Researcher: The site on this HPr domain-containing protein from Spirochaetota sets exposed hydrocarbon beside positive charges and polar loops. A binder has to cover the first without leaving the others short of water or partners.

The target sequence is: MVKGTARVTNTKGIHARPSAEIALFAKSVKSTIVLNYDGKTSNPINVLQTIVLEMFEGSEIEIVVTGEDEVEVLEKMKMLISKKYDFA

The starting 94-residue minibinder is: PLRSRYIIVLINPGDIREAVDRAREELEDQLDEDNVDAVIDAASEVVDDLDEDDSGEIIELDDFEGVDAYVIKEDGEIFLLVEIEYDDDEDDDN

This is the structural model for those sequences.
């Protein structure tokens, strides 16, 4: 099990499009991923759970990964959460 | 600044026509009529294909002006997710 944090930098936050990209990645790995924010928890495989976290620009998200590839998955999740999806 | 509003409508696989009617009523309050018709038509086509086997699938619908829409199948249920983007700078209160 590894833990890390990432800050949301996308201007519109982690809305539907970013959540869908994160879910596709989460479905492709064998590790279990948990996102924690503001006392709420989501499994990022679930797009709707992720959207209801309401991760706005500047949100700090705790990422917990458990599995054989947990270190690589944690690093990728940090990147996906901090990625800019909207350039305007 | 830009903000997003979400409309989430449960589309029950066993009663798709009634689910579409409910989705139309909820969307008509939030979207232009042209966008409502386009989203419903696109969602209906995708849902018909999904009804056969897919689980845990996310399908982005065609591009709509100012609206992003998705069909999401999760735990045997199908959802229409509509994201509406609006500019918080327009303030009619002032």
């Amino acid at each position: 099990m590894v833990k890390g944090t990432a800050r949301v930098t996308n201007t519109k936050g982690i809305h539907a499009r970013p959540s869908a990209e994160i879910a596709l990645f989460a479905k492709s790995v064998k590790s279990t991923i948990v996102l924690n924010y503001d006392g709420k928890t989501s499994n990022p495989i679930n797009v709707l759970q992720t959207i209801v976290l309401e991760m706005f620009e500047g949100s700090e998200i705790e990422i917990v990964v458990t599995g054989e590839d947990e270190v690589e998955v944690l690093e990728k999740m940090k990147m996906l959460i901090s990625k800019k999806y909207d350039f305007a | 600044p830009l903000r997003s509003r979400y409309i989430i409508v449960l589309i029950n696989p066993g009663d798709i026509r009634e689910a579409v009617d409910r989705a139309r009523e909820e969307l008509e309050d939030q979207l232009d009529e042209d966008n409502v018709d386009a989203v419903i038509d696109a969602a209906s086509e995708v849902v018909d294909d999904l009804d056969e086997d897919d689980s845990g699938e996310i399908i982005e619908l065609d591009d709509f002006e100012g609206v992003d829409a998705y069909v999401i199948k999760e735990d045997g249920e199908i959802f229409l997710l509509v994201e509406i983007e609006y500019d918080d700078d327009e303030d009619d209160d002032n």

How do they meet?

Modeller: Every structure and binding outcome here is a computed prediction, not a measurement. The binder lays a four-stranded sheet over the site. Its Y6, I8, I72, F79 and L81 cover the target's V47, L48 and I51. Its E60 and E85 form salt bridges with target R17 and K12, and its E83 hydrogen-bonds to target H15.

Researcher: What do the binder mutations L2I/S4F do to complex formation?

Modeller: Complex formation is predicted to be favoured, so this becomes the baseline for subsequent mutations. Serine only grazes target H15, whereas phenylalanine lies against both H15 and K12. Binder position 2 touches target K12 either way, and binder E85 loses its packing there. The ring plausibly helps, though neither mutation is isolated.

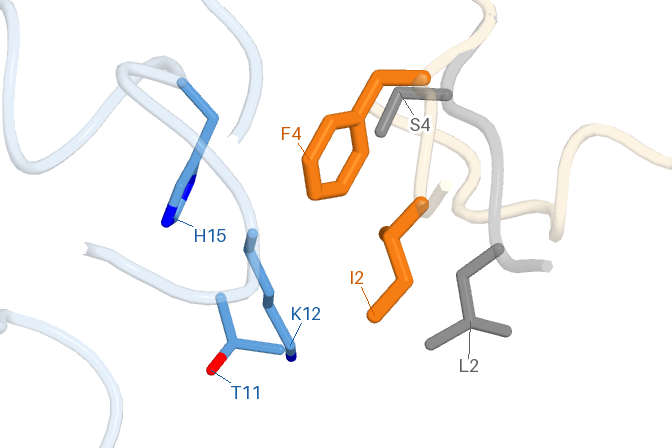
L2I/S4F by target T11, K12 and H15, with old side chains gray (overlaid on the new pose), new ones orange and target residues blue. In every panel, a dashed line is a polar contact in that particular model; the description keeps to bonds found in a majority of the models.

Researcher: What happens to binding with E57K/E83N?

Modeller: It likely goes down. Binder E83 hydrogen-bonds to target H15 and the A16 backbone, while binder E57 only brushes target K27. The variant has no reliable placement, but asparagine may be too short to keep those bonds.

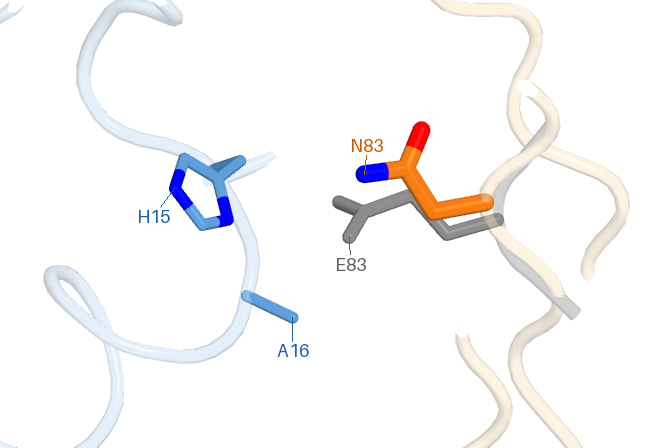
E83N beside target H15 and A16.

Researcher: What's the verdict on E74Q/E83V?

Modeller: Unfavourable, with far weaker predicted binding. In the baseline, binder E74 and E83 hydrogen-bond to the target backbone at V47 and A16 respectively. The new contacts are uncertain, although glutamine can still accept a hydrogen bond and valine's side chain cannot.

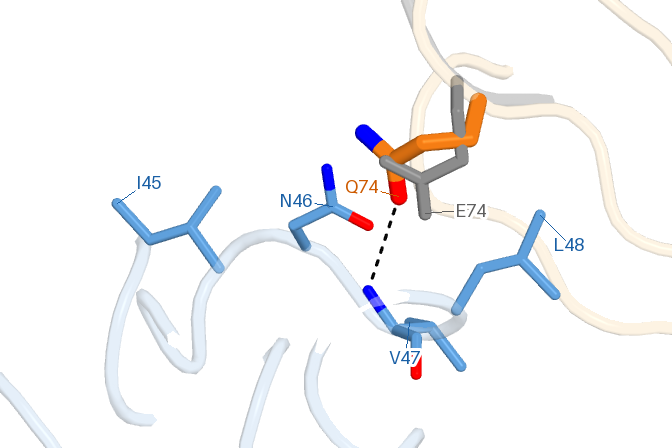
E74Q beside target I45, N46, V47 and L48.

Researcher: Is F4D/Y70V a gain or a loss?

Modeller: A large predicted loss, with no dependable pose. The binder gives up two rings, one against target K12 and H15, the other against A16. Smaller side chains presumably leave those surfaces uncovered.

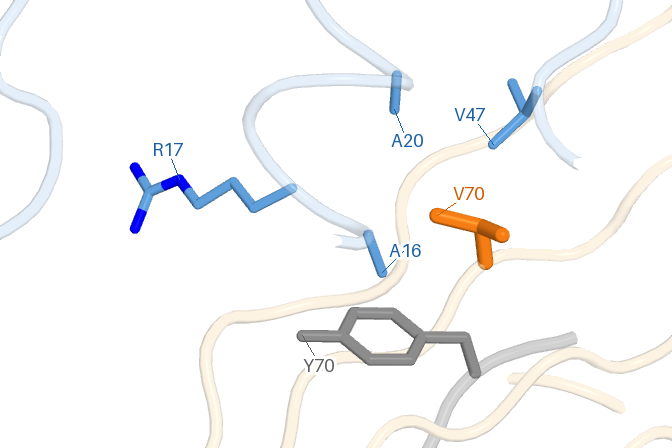
Y70V near target A16, R17, A20 and V47.

Researcher: Predict the effect of I72M/E83D on complex formation.

Modeller: It is predicted to be strongly disfavoured, and the geometry is unresolved. Aspartate keeps the charge but may fall short of target H15 and A16. Flexible methionine may also fit target L48 less well than isoleucine does.

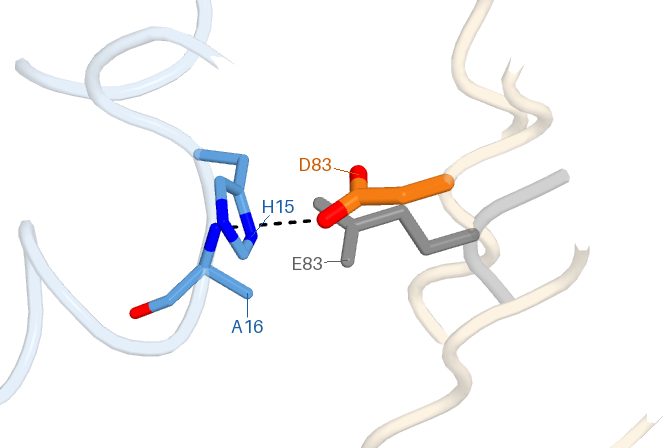
E83D beside target H15 and A16.

Researcher: What happens to binding with D75H/F79V?

Modeller: It likely stays put, and the baseline stands. Histidine loses aspartate's faint contact with target N46, while valine still reaches target L48, suggesting that this contact needs no ring.

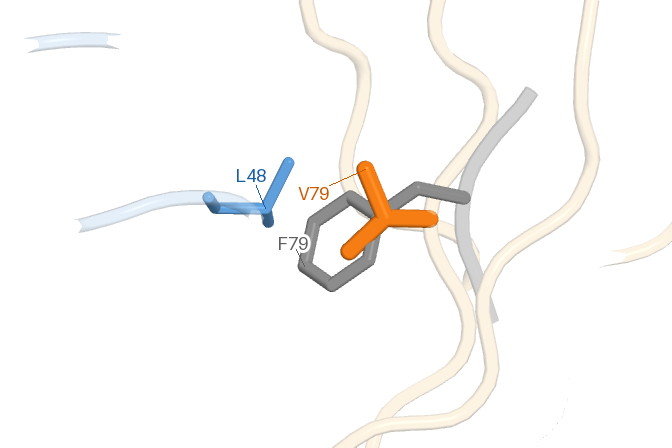
F79V beside target L48.

Researcher: What's the verdict on Y6W/E83N?

Modeller: Unfavourable, with much weaker binding expected. This step enlarges the ring on target I51 and shortens the side chain bonded to target H15 and A16. Without a trustworthy pose, either could be responsible.

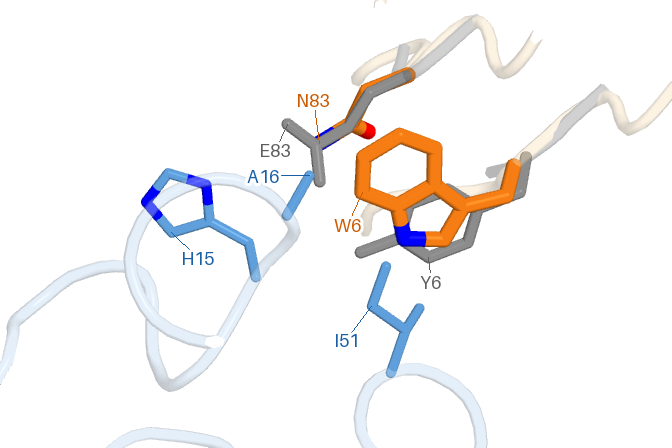
Y6W/E83N overlaid on the earlier pose, with target H15, A16 and I51.

Researcher: Is F4Q/G56E/D75S a gain or a loss?

Modeller: A predicted loss, with the placement left uncertain. Binder G56 and D75 hardly reach target K27 and N46, so removing the ring from target K12 and H15 is a plausible cause.

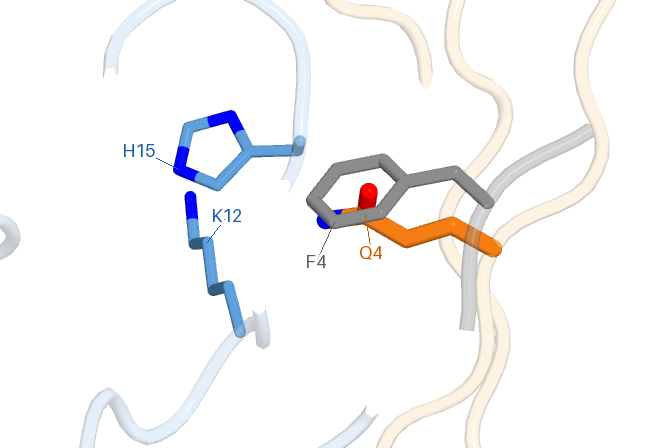
F4Q beside target K12 and H15.

Researcher: How does G56I/D75Q affect complex formation?

Modeller: It is predicted to be favoured, and both mutations enter the baseline. Where glycine skims target K27, isoleucine rests on A23, L24 and K27, probably burying more of that helix. Glutamine only grazes target I45 and N46. Binder P1, D54 and E74 gain contacts with target F56, K27 and V47 respectively, while binder E85 loses its salt bridge.

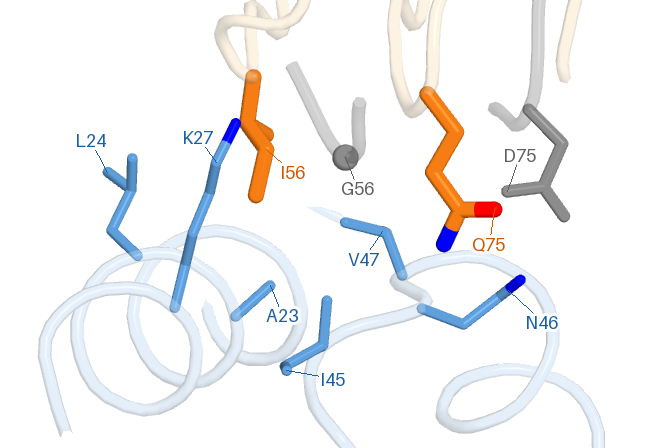
G56I/D75Q with target A23, L24, K27, I45 and N46.

Researcher: What happens to binding with I2L/Y6W?

Modeller: It likely falls. Leucine keeps target T11 and adds K12, and tryptophan keeps target I51 and adds E54. Binder P1 leaves target F56, but the contacts do not clearly explain the decline.

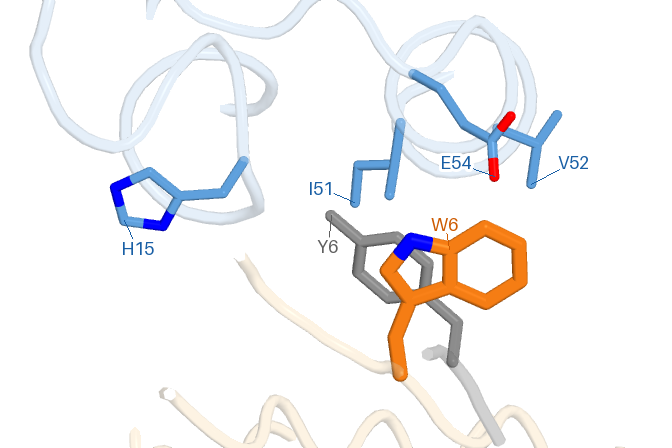
Y6W near target H15, I51, V52 and E54.

Researcher: And the verdict on I2Y/Q75Y?

Modeller: Unfavourable, with weaker modelled binding. Binder Y2 reaches target K12 as well as T11, and binder Y75 settles against target I45 and N46, hydrogen-bonding to the I45 backbone. Binder P1 again leaves target F56, which may offset these additions.

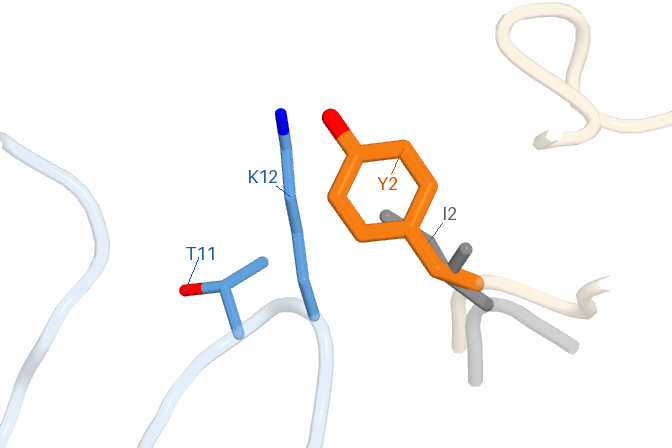
I2Y beside target T11 and K12.

Researcher: Is R3I/I56Y a gain or a loss?

Modeller: A predicted loss. The pose shifts, and binder positions 1 and 3 let go of target F56. Tyrosine keeps target K27 and bonds to the I45 backbone, but abandons A23 and L24. Binder D54 loses its hydrogen bond, though E85 regains its salt bridge. The ring may fit that helix poorly.

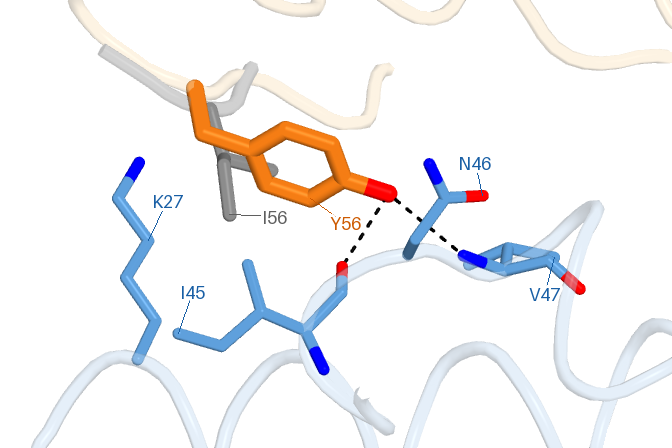
I56Y near target K27, I45, N46 and V47, with the old binder overlaid on the new pose.

Researcher: Predict the effect of F79L/E83N on complex formation.

Modeller: It is predicted to be strongly disfavoured, with no clear pose. Since valine seems tolerated against target L48, suspicion falls less on leucine than on losing the glutamate at target H15 and A16.

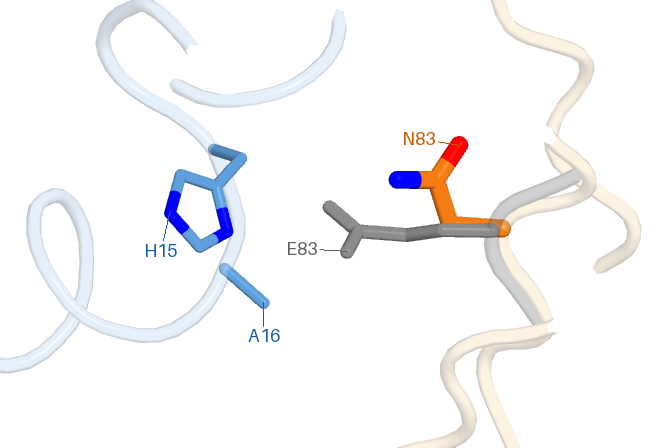
E83N overlaid on the earlier pose, with target H15 and A16.

Researcher: What happens to binding with R3P/F4S/Y6W?

Modeller: It likely drops sharply. The replaced residues cover target F56, K12, H15 and I51, and their successors cannot be placed reliably. Proline may distort the first strand, while serine removes a ring.

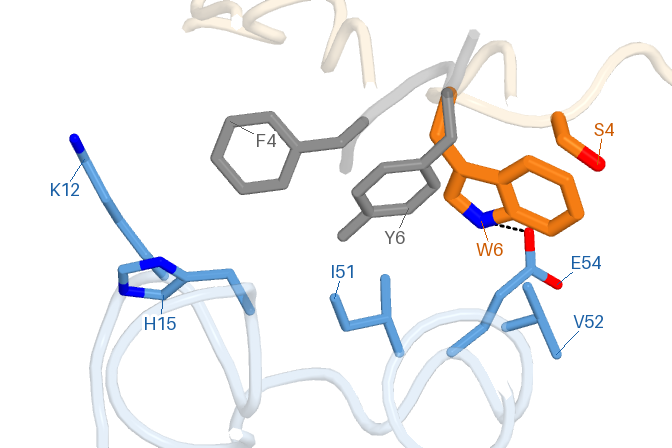
Y6W and F4S near target K12, H15, I51 and E54.

Researcher: What's the verdict on F4E/E83L?

Modeller: Very unfavourable in the prediction, with no settled pose. Both original side chains touch target H15. Glutamate probably covers it less well than phenylalanine, and leucine's side chain cannot hydrogen-bond to the target's A16 backbone.

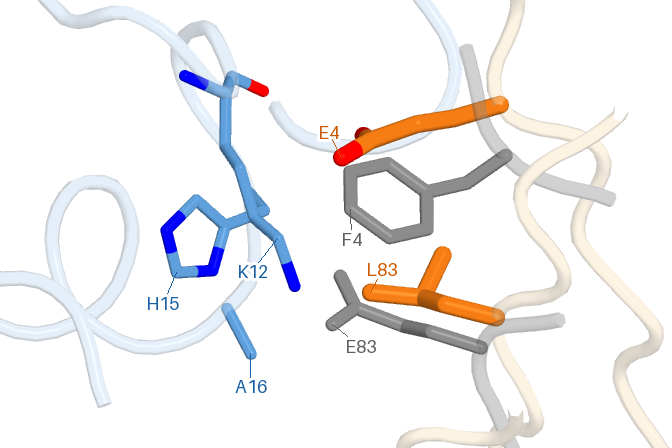
F4E/E83L beside target K12, H15 and A16.

Researcher: Is I56F/Y70K/E83M a gain or a loss?

Modeller: A large predicted loss. The new arrangement is uncertain, but phenylalanine may crowd the target helix around A23, lysine replaces a ring on target A16 with positive charge near R17, and methionine is a poor substitute for a hydrogen-bonding carboxylate.

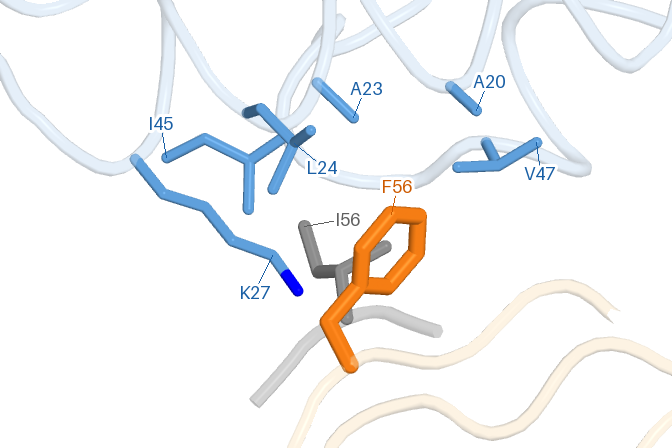
I56F near target A20, A23, L24 and K27.

Researcher: How does N12V/E74Q affect complex formation?

Modeller: It is predicted to be favoured, and both join the baseline. Glutamine keeps glutamate's hydrogen bonds to the target backbone at V47 and L48 and adds one to N46, perhaps because an amide can donate as well as accept. It and binder L81 also gain packing against target L48. Binder position 12 makes no lasting contact either way, though valine could stabilise its strand. In hindsight, E83V looks the likelier culprit in E74Q/E83V.

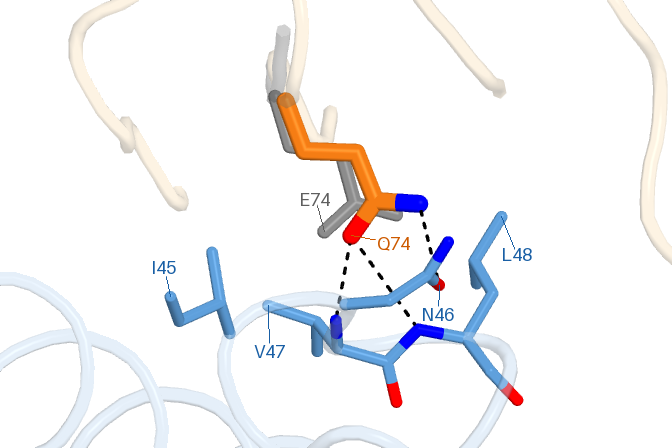
E74Q with target I45, N46, V47 and L48.

Researcher: What happens to binding with I58L/Y70F/I72L?

Modeller: It likely goes up, and all three are carried forward. Binder L58 keeps target A16 and A20, binder F70 keeps A16, and both add target R17. Binder L72 spans target V47 and now L48, although binder Q74 loses its bond to the L48 backbone and L81 its packing there. A closer nonpolar fit may explain the gain, but no mutation can be singled out.

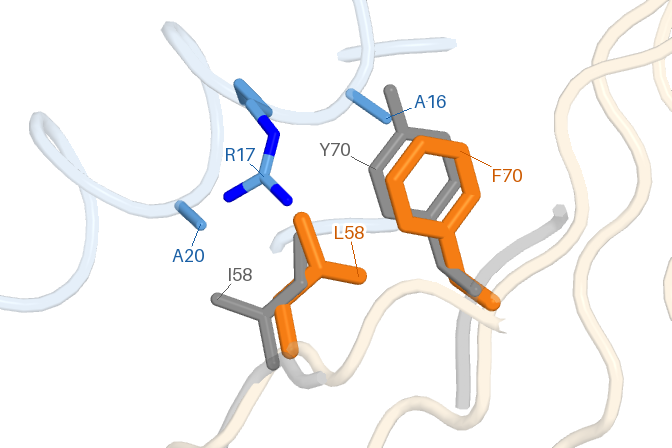
I58L and Y70F beside target A16, R17 and A20.

Researcher: What's the verdict on Y6N/Q74Y?

Modeller: Unfavourable, with far weaker predicted binding. Asparagine loses hold of target I51. Tyrosine lies against target I45 and N46 but lacks glutamine's hydrogen bonds. The pose shifts and binder I2 and F4 leave target K12, suggesting that the replaced residues help align the sheet.

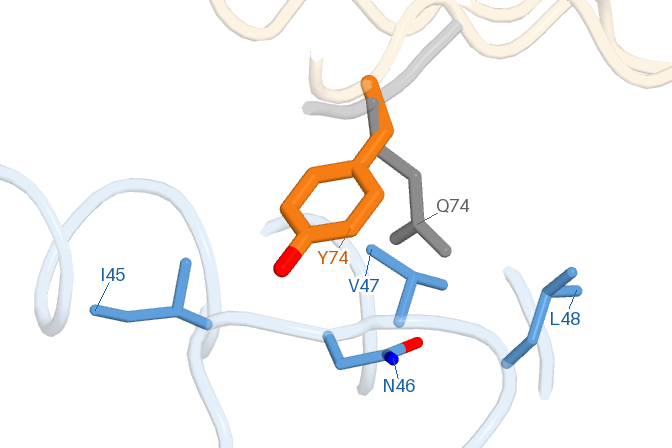
Q74Y beside target I45, N46, V47 and L48.

Researcher: Which design is best overall?

Modeller: The one carrying L2I/S4F/N12V/G56I/I58L/Y70F/I72L/E74Q/D75Q. It is predicted to bind far better than the start, with a confidently modelled interface.

Its sequence is: PIRFRYIIVLIVPGDIREAVDRAREELEDQLDEDNVDAVIDAASEVVDDLDEDDSIELIELDDFEGVDAFVLKQQGEIFLLVEIEYDDDEDDDN

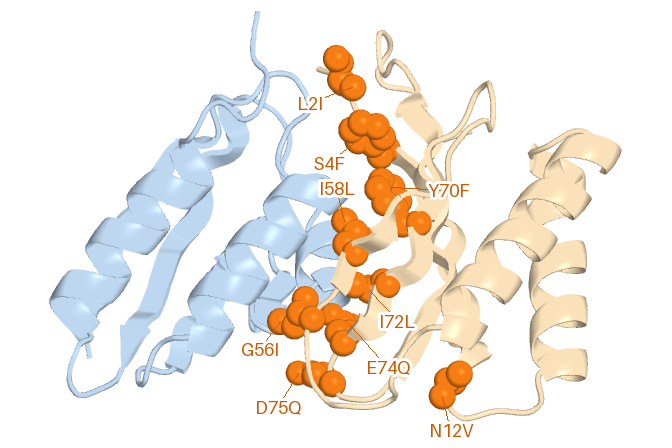
The final complex, with the target pale blue, the binder pale orange and side chains that differ from the start as orange spheres.

Researcher: What does this target want from a binder?

Modeller: The predictions favour nonpolar packing held in register by hydrogen bonds, though with mutations always grouped, individual roles are inferred. For packing, they favour binder F4 on target K12 and H15, binder Y6 on target I51, and binder I56 on target A23, L24 and K27. Binder L58 and F70 cover target A16 and R17, and binder L72 covers target V47 and L48. Binder position 79 seems to accept a smaller hydrophobic residue.

For polar contacts, they favour binder E83 at target H15 and the A16 backbone, and binder Q74 at target N46 and the V47 backbone. Binder E60 and D54 pair with target R17 and K27, though no step probes them.

Above all, they argue against replacing binder E83 or making position 4 polar, since every such variant fares worse. They also discourage tryptophan at binder position 6 and aromatic rings at 56 or 74, where extra bulk appears no substitute for fit.